# Substitutions in a nanobody directed at a DUF3224 family protein

The target is a DUF3224 family protein from Deinococcus, possibly a single domain of it: MSAVASGTFAVTFRPPGDLPAVVPGIQELAFDKLWTGDLSGHSQGHMLAYAQTAYVALEVFTGTLAGRTGQFAFAHLGDQAQGQQRLLYRIVEGSGQGDLSGICGELSLSITDQEHRYAVHYTL

The starting nanobody, numbered sequentially along its chain, is: QVQLVESGGGLVQAGGSLRLSCAASGNISSMKIVGWYRQTPGSQRELVATIDARGSWDAGNTNYVDSVKGRFTISGDNAKNTVYLQMSSLKPEDTAVYYCNLISISRRGGGASNYWGQGTQVTVSS

Predicted starting complex, target first:
């Protein structure tokens, strides 16, 4: 059935290990998120970013969604044109594990300087 | 672009102190994470200390690797766009090239950019 999970996450970034950027203008970063609300847990991921204007990322969430415990991956593509962010942020189909096996859906964000607020529209 | 220049490295006896400086120039975001990493030959760069400098170089949450807690202090000077690593009670195992890292975080959700300095050598002799 379809549902909506809402809440916030806190994100931090760190440089990836020893691997230097090999393509000028593309930066690689690792990130970690702590999820609060209907998603409760953590995720880890990597991103490739071009000059703070575009990025792709993969991340794996581990934790609880509305009482269901498991793991799944997100894939996202973000870019920014004329001060407007465009974001595709989807659950990777087939990535669900545990009580989240079969999860599909999309995430939307509302971002302020202090807060990343999410809504995940999902099916199980 | 952001440029980072480290200074303050050198040779020091065990038990001594050094202060490393990392001067930043260019278009520096108010949303940033700044840190020190170190590397010995044949190893990966390891975290030493970070400061989450939201809006100010001298305010934010700090984090340290366990091996330097109580001996090293990270701090910043907003007027000079400079971050420091005060190293005390130095040990031979602190010998490494120390690198400054700055991650500039987009205010509008466009991601982040990662900048490194050239490194400064710290050598601790017994």
């Amino acid at each position: 059935m379809s549902a909506v999970a809402s809440g916030t996450f806190a994100v931090t970034f760190r440089p990836p290990g020893d691997l230097p950027a090999v393509v000028p203008g593309i930066q690689e970063l690792a990130f970690d998120k702590l999820w609060t609300g209907d998603l409760s847990g953590h995720s880890q991921g990597h991103m490739l970013a071009y000059a703070q204007t575009a990025y792709v990322a993969l991340e794996v969430f581990t934790g609880t969604l509305a009482g269901r415990t498991g793991q799944f991956a997100f894939a996202h593509l973000g870019d920014q044109a004329q001060g407007q962010q465009r974001l595709l942020y989807r659950i990777v189909e087939g990535s669900g594990q545990g009580d989240l096996s079969g999860i599909c859906g999309e995430l939307s964000l509302s971002i302020t300087d202090q807060e990343h607020r999410y809504a995940v529209h999902y099916t199980l | 672009q952001v440029q980072l220049v480290e200074s303050g490295g050198g040779l020091v006896q065990a038990g001594g102190s050094l202060r490393l400086s990392c001067a930043a120039s260019g278009n520096i975001s108010s949303m940033k994470i700044v840190g020190w990493y170190r590397q010995t030959p044949g190893s990966q760069r390891e975290l030493v200390a970070t400061i989450d400098a939201r809006g100010s170089w001298d305010a934010g949450n700090t984090n340290y690797v366990d091996s330097v807690k109580g001996r090293f202090t990270i701090s910043g000077d907003n007027a000079k766009n400079t971050v420091y690593l005060q190293m005390s009670s130095l040990k031979p195992e602190d010998t490494a090239v120390y690198y400054c890292n700055l991650i500039s975080i987009s205010r509008r959700g466009g991601g982040a950019s990662n900048y490194w300095g050239q490194g400064t050598q710290v050598t601790v002799s017994s």

All structures and binding outcomes described here are computer predictions rather than measurements.

Step 1. R107L and A112G exchange a positive charge for a hydrophobic side chain and remove a methyl group in the binder's CDR3. The starting design, the first parent, has no reliably placed complex, so neither old residue has known contacts. The variant ranks worse and is set aside. Its position on the target is also uncertain, leaving no structural explanation.

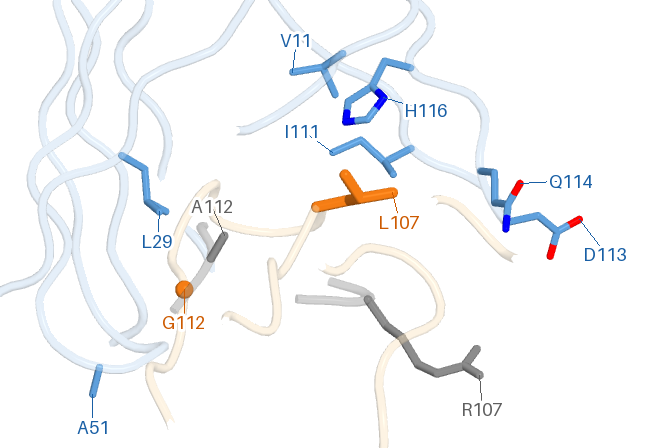
R107L and A112G with target V11, L29, A51, I111 and D113; close-ups show old side chains in gray, new ones in orange and target residues in blue. In every panel, a dashed line is a polar contact in that particular model; the description keeps to bonds found in a majority of the models.

Step 2. R108L and N114D remove a positive charge from CDR3 and add a negative one, again at positions without assignable partners. The calculation disfavors the pair. No dependable binding mode emerges, so the effects of charge and shape cannot be separated.

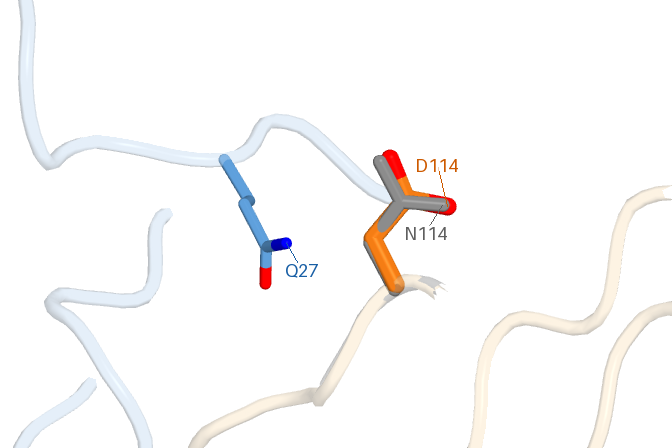
N114D with target Q27, the parent overlaid on the variant.

Step 3. I33V shortens a CDR1 side chain, while A112D and S113G add a carboxylate and remove a hydroxyl in CDR3. What the original residues touch is unknown. Together the substitutions are predicted to be harmful. The complex remains ill defined, and the starting design stays the parent.

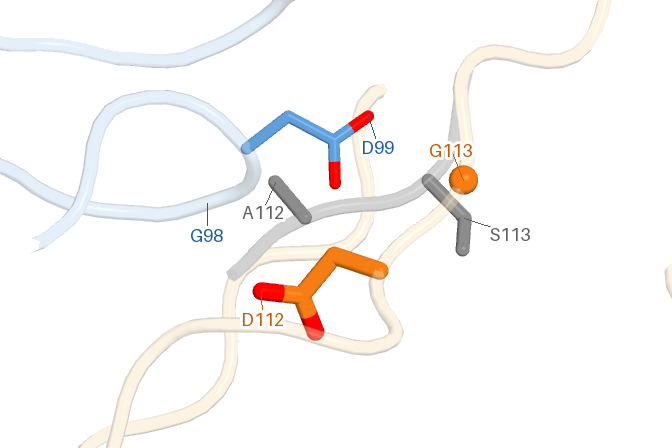
A112D and S113G with target G98 and D99, the parent overlaid on the variant.

Step 4. I33K alone places a long, charged side chain in CDR1, where isoleucine has no established partner. It ranks worse. A preference for hydrophobic character here is plausible, but without a trustworthy complex there are no contacts to support the idea.

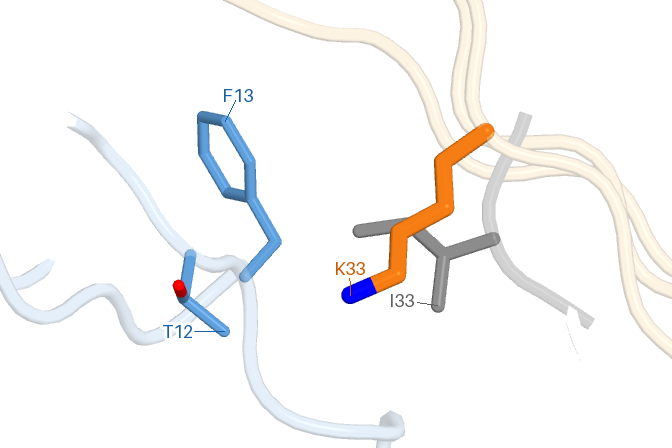
I33K with target T12 and F13.

Step 5. T50Y replaces a small CDR2 residue, whose contacts are likewise unknown, with an aromatic one. The modelled interaction gets stronger, and the variant becomes the parent. The binder now takes up a defined position, with Y50 resting against target P15. Aromatic faces pack well on proline rings, and tyrosine probably supplies an anchor that threonine is too short to provide.

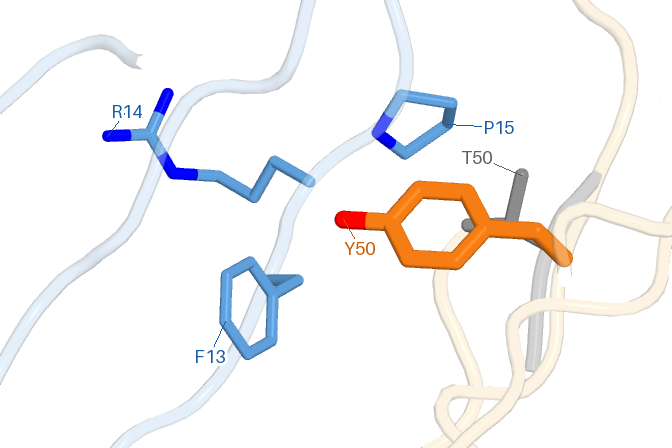
T50Y with target F13, R14 and P15, the parent overlaid on the variant.

Step 6. D52K and R54M alter CDR2, and A112F alters CDR3. In the parent, D52 grazes target T12 and F13, R54 grazes target V11 and T12, and A112 shares a backbone hydrogen bond with target A51. The variant ranks far worse. Its placement becomes unreliable. Charge reversal at 52 or a bulky ring beside the backbone bond could be responsible, but neither is tested alone.

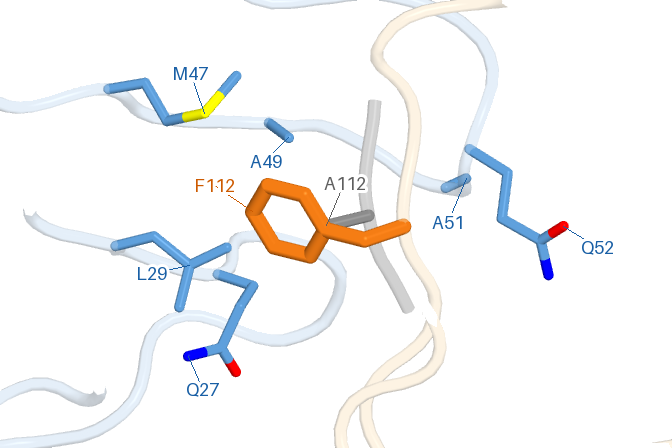
A112F with target Q27, L29, M47, A49, A51 and Q52.

Step 7. K32R in CDR1 accompanies S104G and N114S in CDR3. K32 has no consistent partner, the backbone of S104 hydrogen-bonds to target Q52, and N114 both packs against and hydrogen-bonds to target Q27. The calculation strongly favors this combination, which becomes the parent. R32 hydrogen-bonds to the backbone of target V11 and lies against target F13. S114 keeps a bond to Q27, while G104 only brushes Q52. Elsewhere, binder S30 gains a hydrogen bond to target Q52, binder R45 and A112 settle against target L19 and Q27 respectively, and binder I33 loses its packing on target R14. Arginine's flat, hydrogen-donating tip suits a site with both backbone and an aromatic ring, and the smaller CDR3 residues may let the loop seat better. The credit belongs to the set.

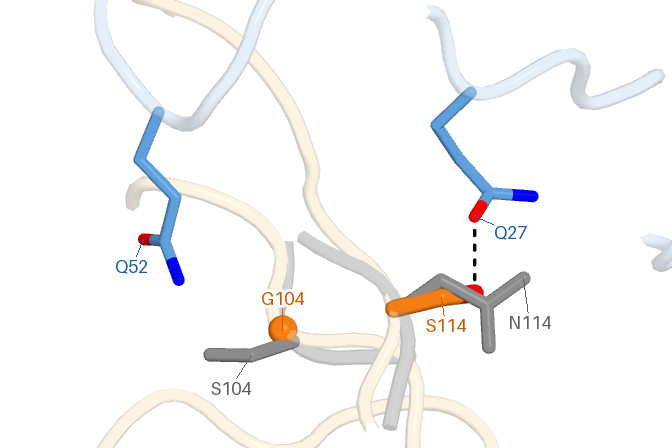
S104G and N114S with target Q27 and Q52.

Step 8. I103Q and S113K make CDR3 more polar. I103 packs against target Q27 and L29, while S113 sits against target A51 and hydrogen-bonds to target Q52. The modelled interaction gets much weaker. No convincing complex remains. Glutamine is probably a poor partner for the leucine, and lysine may be too long for the space serine fills.

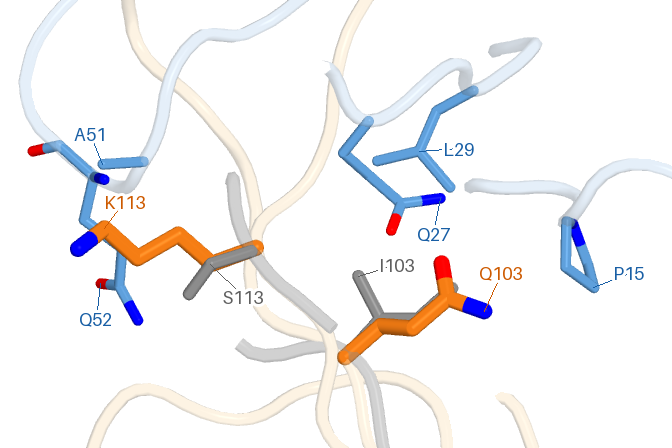
I103Q and S113K with target P15, Q27, L29, A51 and Q52, overlaid on the parent complex.

Step 9. D52Y in CDR2 is combined with I105D and G110A in CDR3. D52 lies against target T12 and hydrogen-bonds to the backbone of target F13. I105 packs on target F13 and L29, and G110 makes backbone hydrogen bonds with target T53 and A54. The trio is predicted to be very harmful. The binder no longer has a settled position. A carboxylate against two hydrophobic side chains is an obvious suspect, although the other substitutions may also disrupt hydrogen bonds.

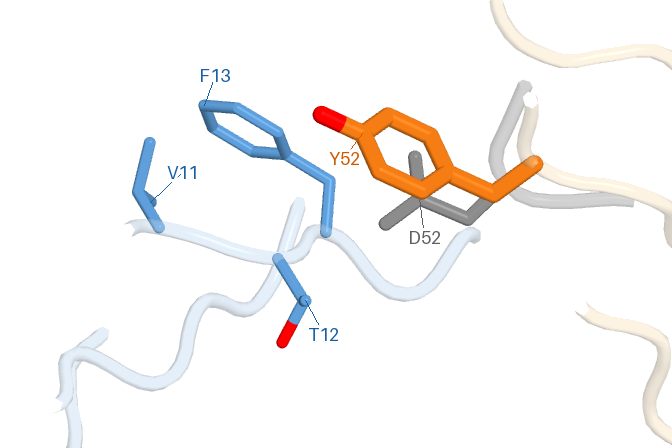
D52Y with target V11, T12 and F13, overlaid on the parent complex.

Step 10. M31V changes a CDR1 residue that only skims target Q52. G110K and S113H enlarge two CDR3 residues, the first bonded to the backbone of target T53 and A54, the second touching target A51 and Q52. This variant is strongly disfavored. Its contacts cannot be assigned, but crowding where the loop approaches the target closely would account for the result.

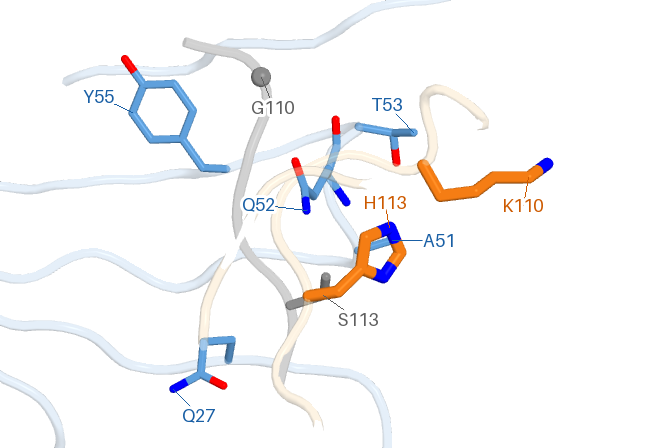
G110K and S113H with target Q27, A51, Q52, T53 and Y55, overlaid on the parent complex.

Step 11. G104L, I105H and S113R all fall in CDR3. G104 lightly touches target Q52, I105 covers target F13 and L29, and S113 meets target A51 and Q52. The design ranks far below the parent. The predicted complex loses definition, perhaps because histidine suits the hydrophobic patch poorly or because two small residues become large. Lysine, histidine and arginine at 113 have now all fared badly, though always alongside other substitutions.

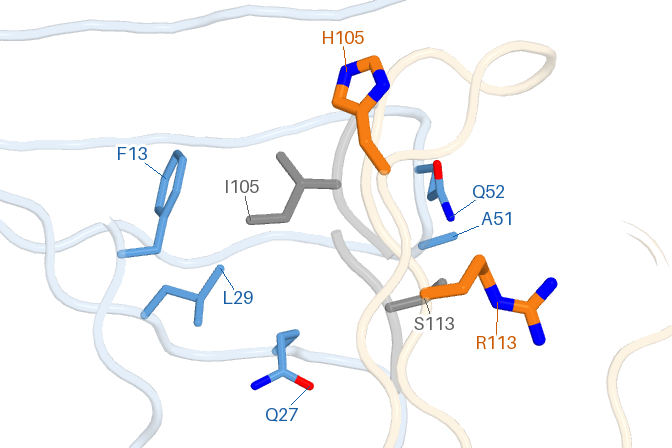
I105H and S113R with target F13, Q27, L29, A51 and Q52, overlaid on the parent complex.

Step 12. Y115H exchanges one ring for another at the end of CDR3, where tyrosine makes only glancing contact with target Q52. The substitution is predicted to be harmless, with essentially no change in rank, and the parent is retained. H115 has no persistent partner. This position seems to contribute little to the interface.

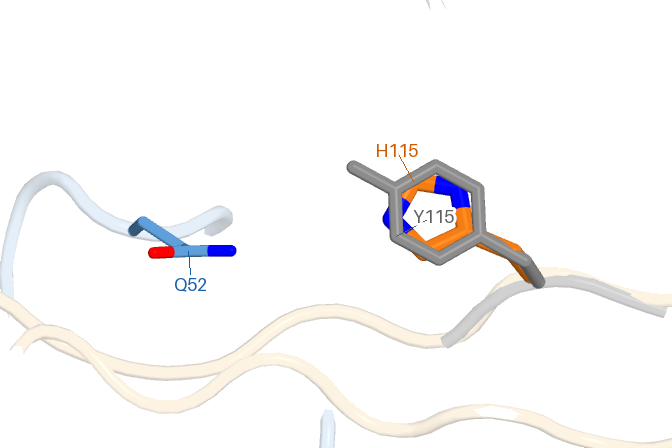
Y115H with target Q52.

Step 13. I33R, D52Y and S106T change one residue in each CDR. I33 packs on target F13 and P15, D52 contacts target T12 and the backbone of F13, and the backbone of S106 hydrogen-bonds to target Q52. The calculation heavily disfavors the variant. It yields no dependable complex. Arginine brings charge to a hydrophobic contact, echoing the lysine of step 4, and tyrosine cannot readily reproduce aspartate's short-range bond. Either could explain the loss.

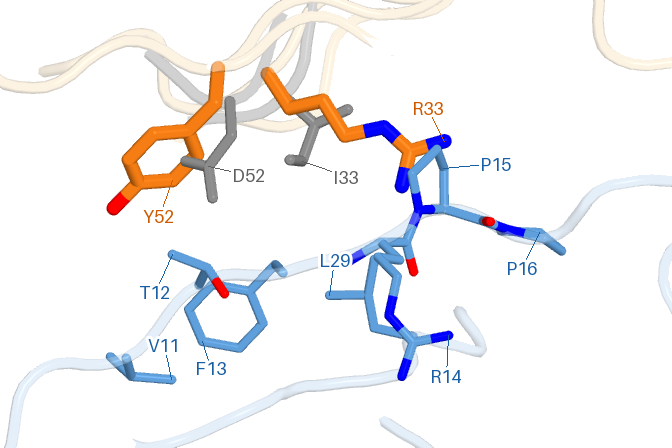
I33R and D52Y with target F13, P15 and their neighbors, overlaid on the parent complex.

Step 14. A112W alone enlarges a CDR3 residue that packs on target Q27 and shares a backbone hydrogen bond with target A51. The modelled interaction becomes much weaker. Tryptophan packs against target Q27 and A49, but the backbone bond disappears. Binder S113 shifts its packing from target A51 to Q52, binder S30 loses its bond to Q52, and binder I103 leaves target Q27. The large ring apparently displaces the loop, costing more than its added contact returns.

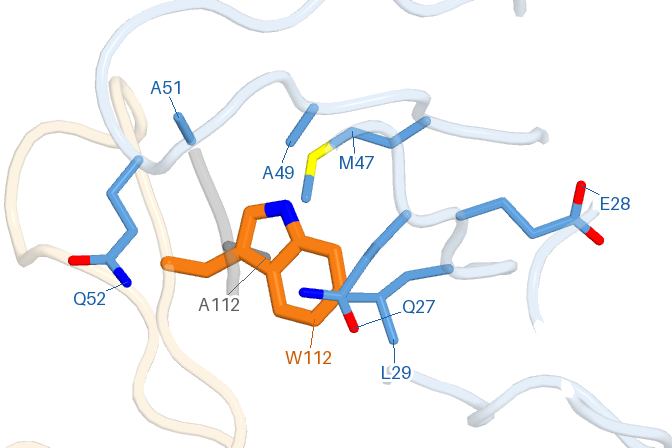
A112W with target Q27, L29, M47, A49, A51 and Q52.

Step 15. S30E in CDR1, Y50N in CDR2 and I105V in CDR3 are made together. S30 hydrogen-bonds to target Q52, Y50 packs on target R14 and P15, and I105 packs on target F13 and L29. The result ranks far worse. The binder's placement is again uncertain. Removing the ring that helped in step 5 is a likely cause, although the longer glutamate and shorter valine may contribute.

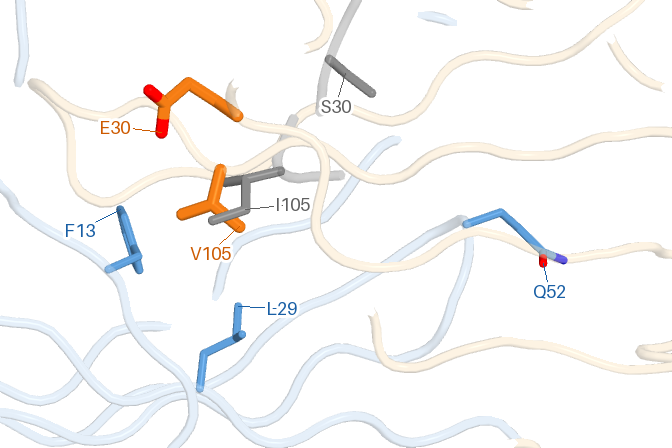
S30E and I105V with target F13, L29 and Q52.

Step 16. R107F and R108P replace two adjacent arginines in CDR3. R107 forms a salt bridge with target D113, packs against it and hydrogen-bonds to its backbone. R108 packs on target Q85 and bonds to it through both backbone and side chain. The pair is predicted to be helpful and is carried forward. F107 packs on target F13, P108 packs on target Q85 and I111, and both hydrogen-bond to Q85 through their backbones. Binder S106 gains a hydrogen bond to target Q52, and binder G109 a backbone bond with target D79, while binder R45 loses its packing on target L19. Hydrophobic contact and a stiffer loop plausibly outweigh the salt bridge. Leucine at either position ranked worse in steps 1 and 2, with other substitutions and another parent, so simply removing charge may not suffice.

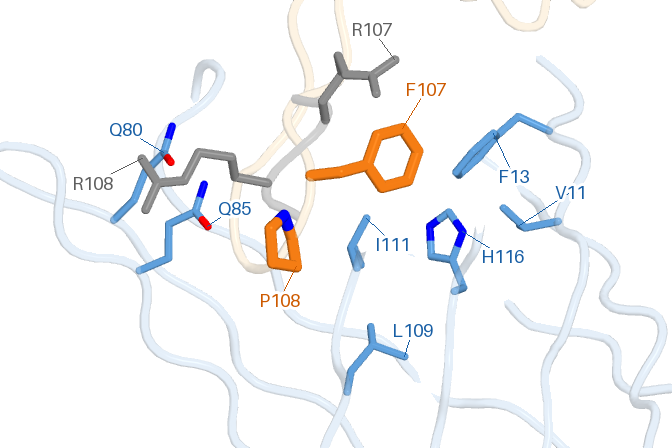
R107F and R108P with target V11, F13, Q80, Q85, L109, I111 and H116.

Step 17. F107R, G110A and A112V again alter CDR3. F107 packs on target F13 and bonds to Q85, G110 lightly contacts target Q52, T53, A54, Y55 and Q80, and A112 touches target Q27 and the backbone of A51. The variant ranks far worse than its parent. R107 contacts Q85 but not F13, and A110 makes only light contacts. V112 keeps alanine's contacts, adding packing on target A49 and a backbone bond with Q52. However, binder S30 and S106 each lose a bond to Q52, and binder I103 leaves Q27. The losses at 30 and 103 repeat those seen with A112W, suggesting that bulk at 112 shifts the loop, though the other substitutions may share responsibility.

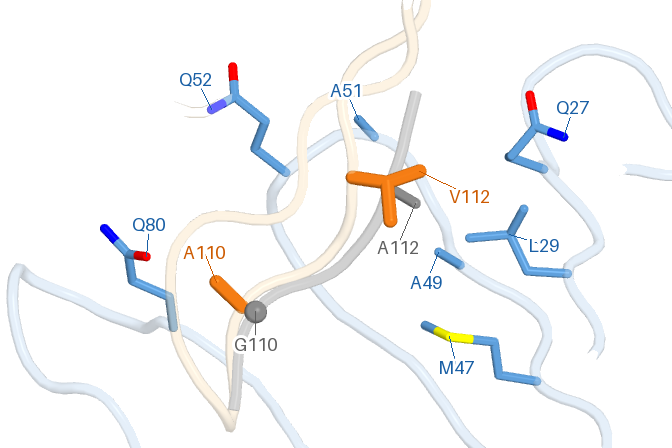
G110A and A112V with target Q27, L29, M47, A49, A51, Q52 and Q80.

The best design is that of step 16, carrying K32R, T50Y, S104G, R107F, R108P and N114S. It ranks far better than the start and has a confidently predicted interface. Its sequence is: QVQLVESGGGLVQAGGSLRLSCAASGNISSMRIVGWYRQTPGSQRELVAYIDARGSWDAGNTNYVDSVKGRFTISGDNAKNTVYLQMSSLKPEDTAVYYCNLIGISFPGGGASSYWGQGTQVTVSS

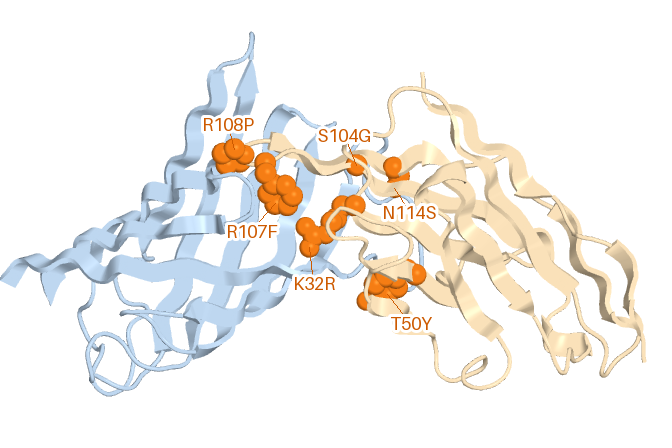
The final complex, with the target pale blue, the binder pale orange and side chains that differ from the start as orange spheres.

The predictions favor a binder that covers the target's hydrophobic F13, P15 and L29. An aromatic residue at binder position 50, resting on P15, has the clearest individual support. Isoleucines at 33, 103 and 105 complete this cover, and phenylalanine at 107 with proline at 108 extends it toward target I111. Framework residues also take part, with binder Y37, Q44, R45, L47 and W116 meeting the target loop from P15 to P20.

Around this core, the models favor hydrogen bonds, many involving backbone. Binder R32 and D52 engage the backbone of target V11 and F13. Serines at 30 and 106 bond to target Q52, and serine at 114 to target Q27. Small residues at binder positions 104, 109, 110, 112 and 113 appear to let CDR3 lie close to the target, whereas position 115 tolerates histidine.

The calculations argue against a large side chain at 112, even one that adds contacts. Less certainly, since the evidence comes mostly from combined substitutions, they also disfavor charged or polar residues at 33, 103 and 105, replacement of D52, and enlargement of G110 or S113.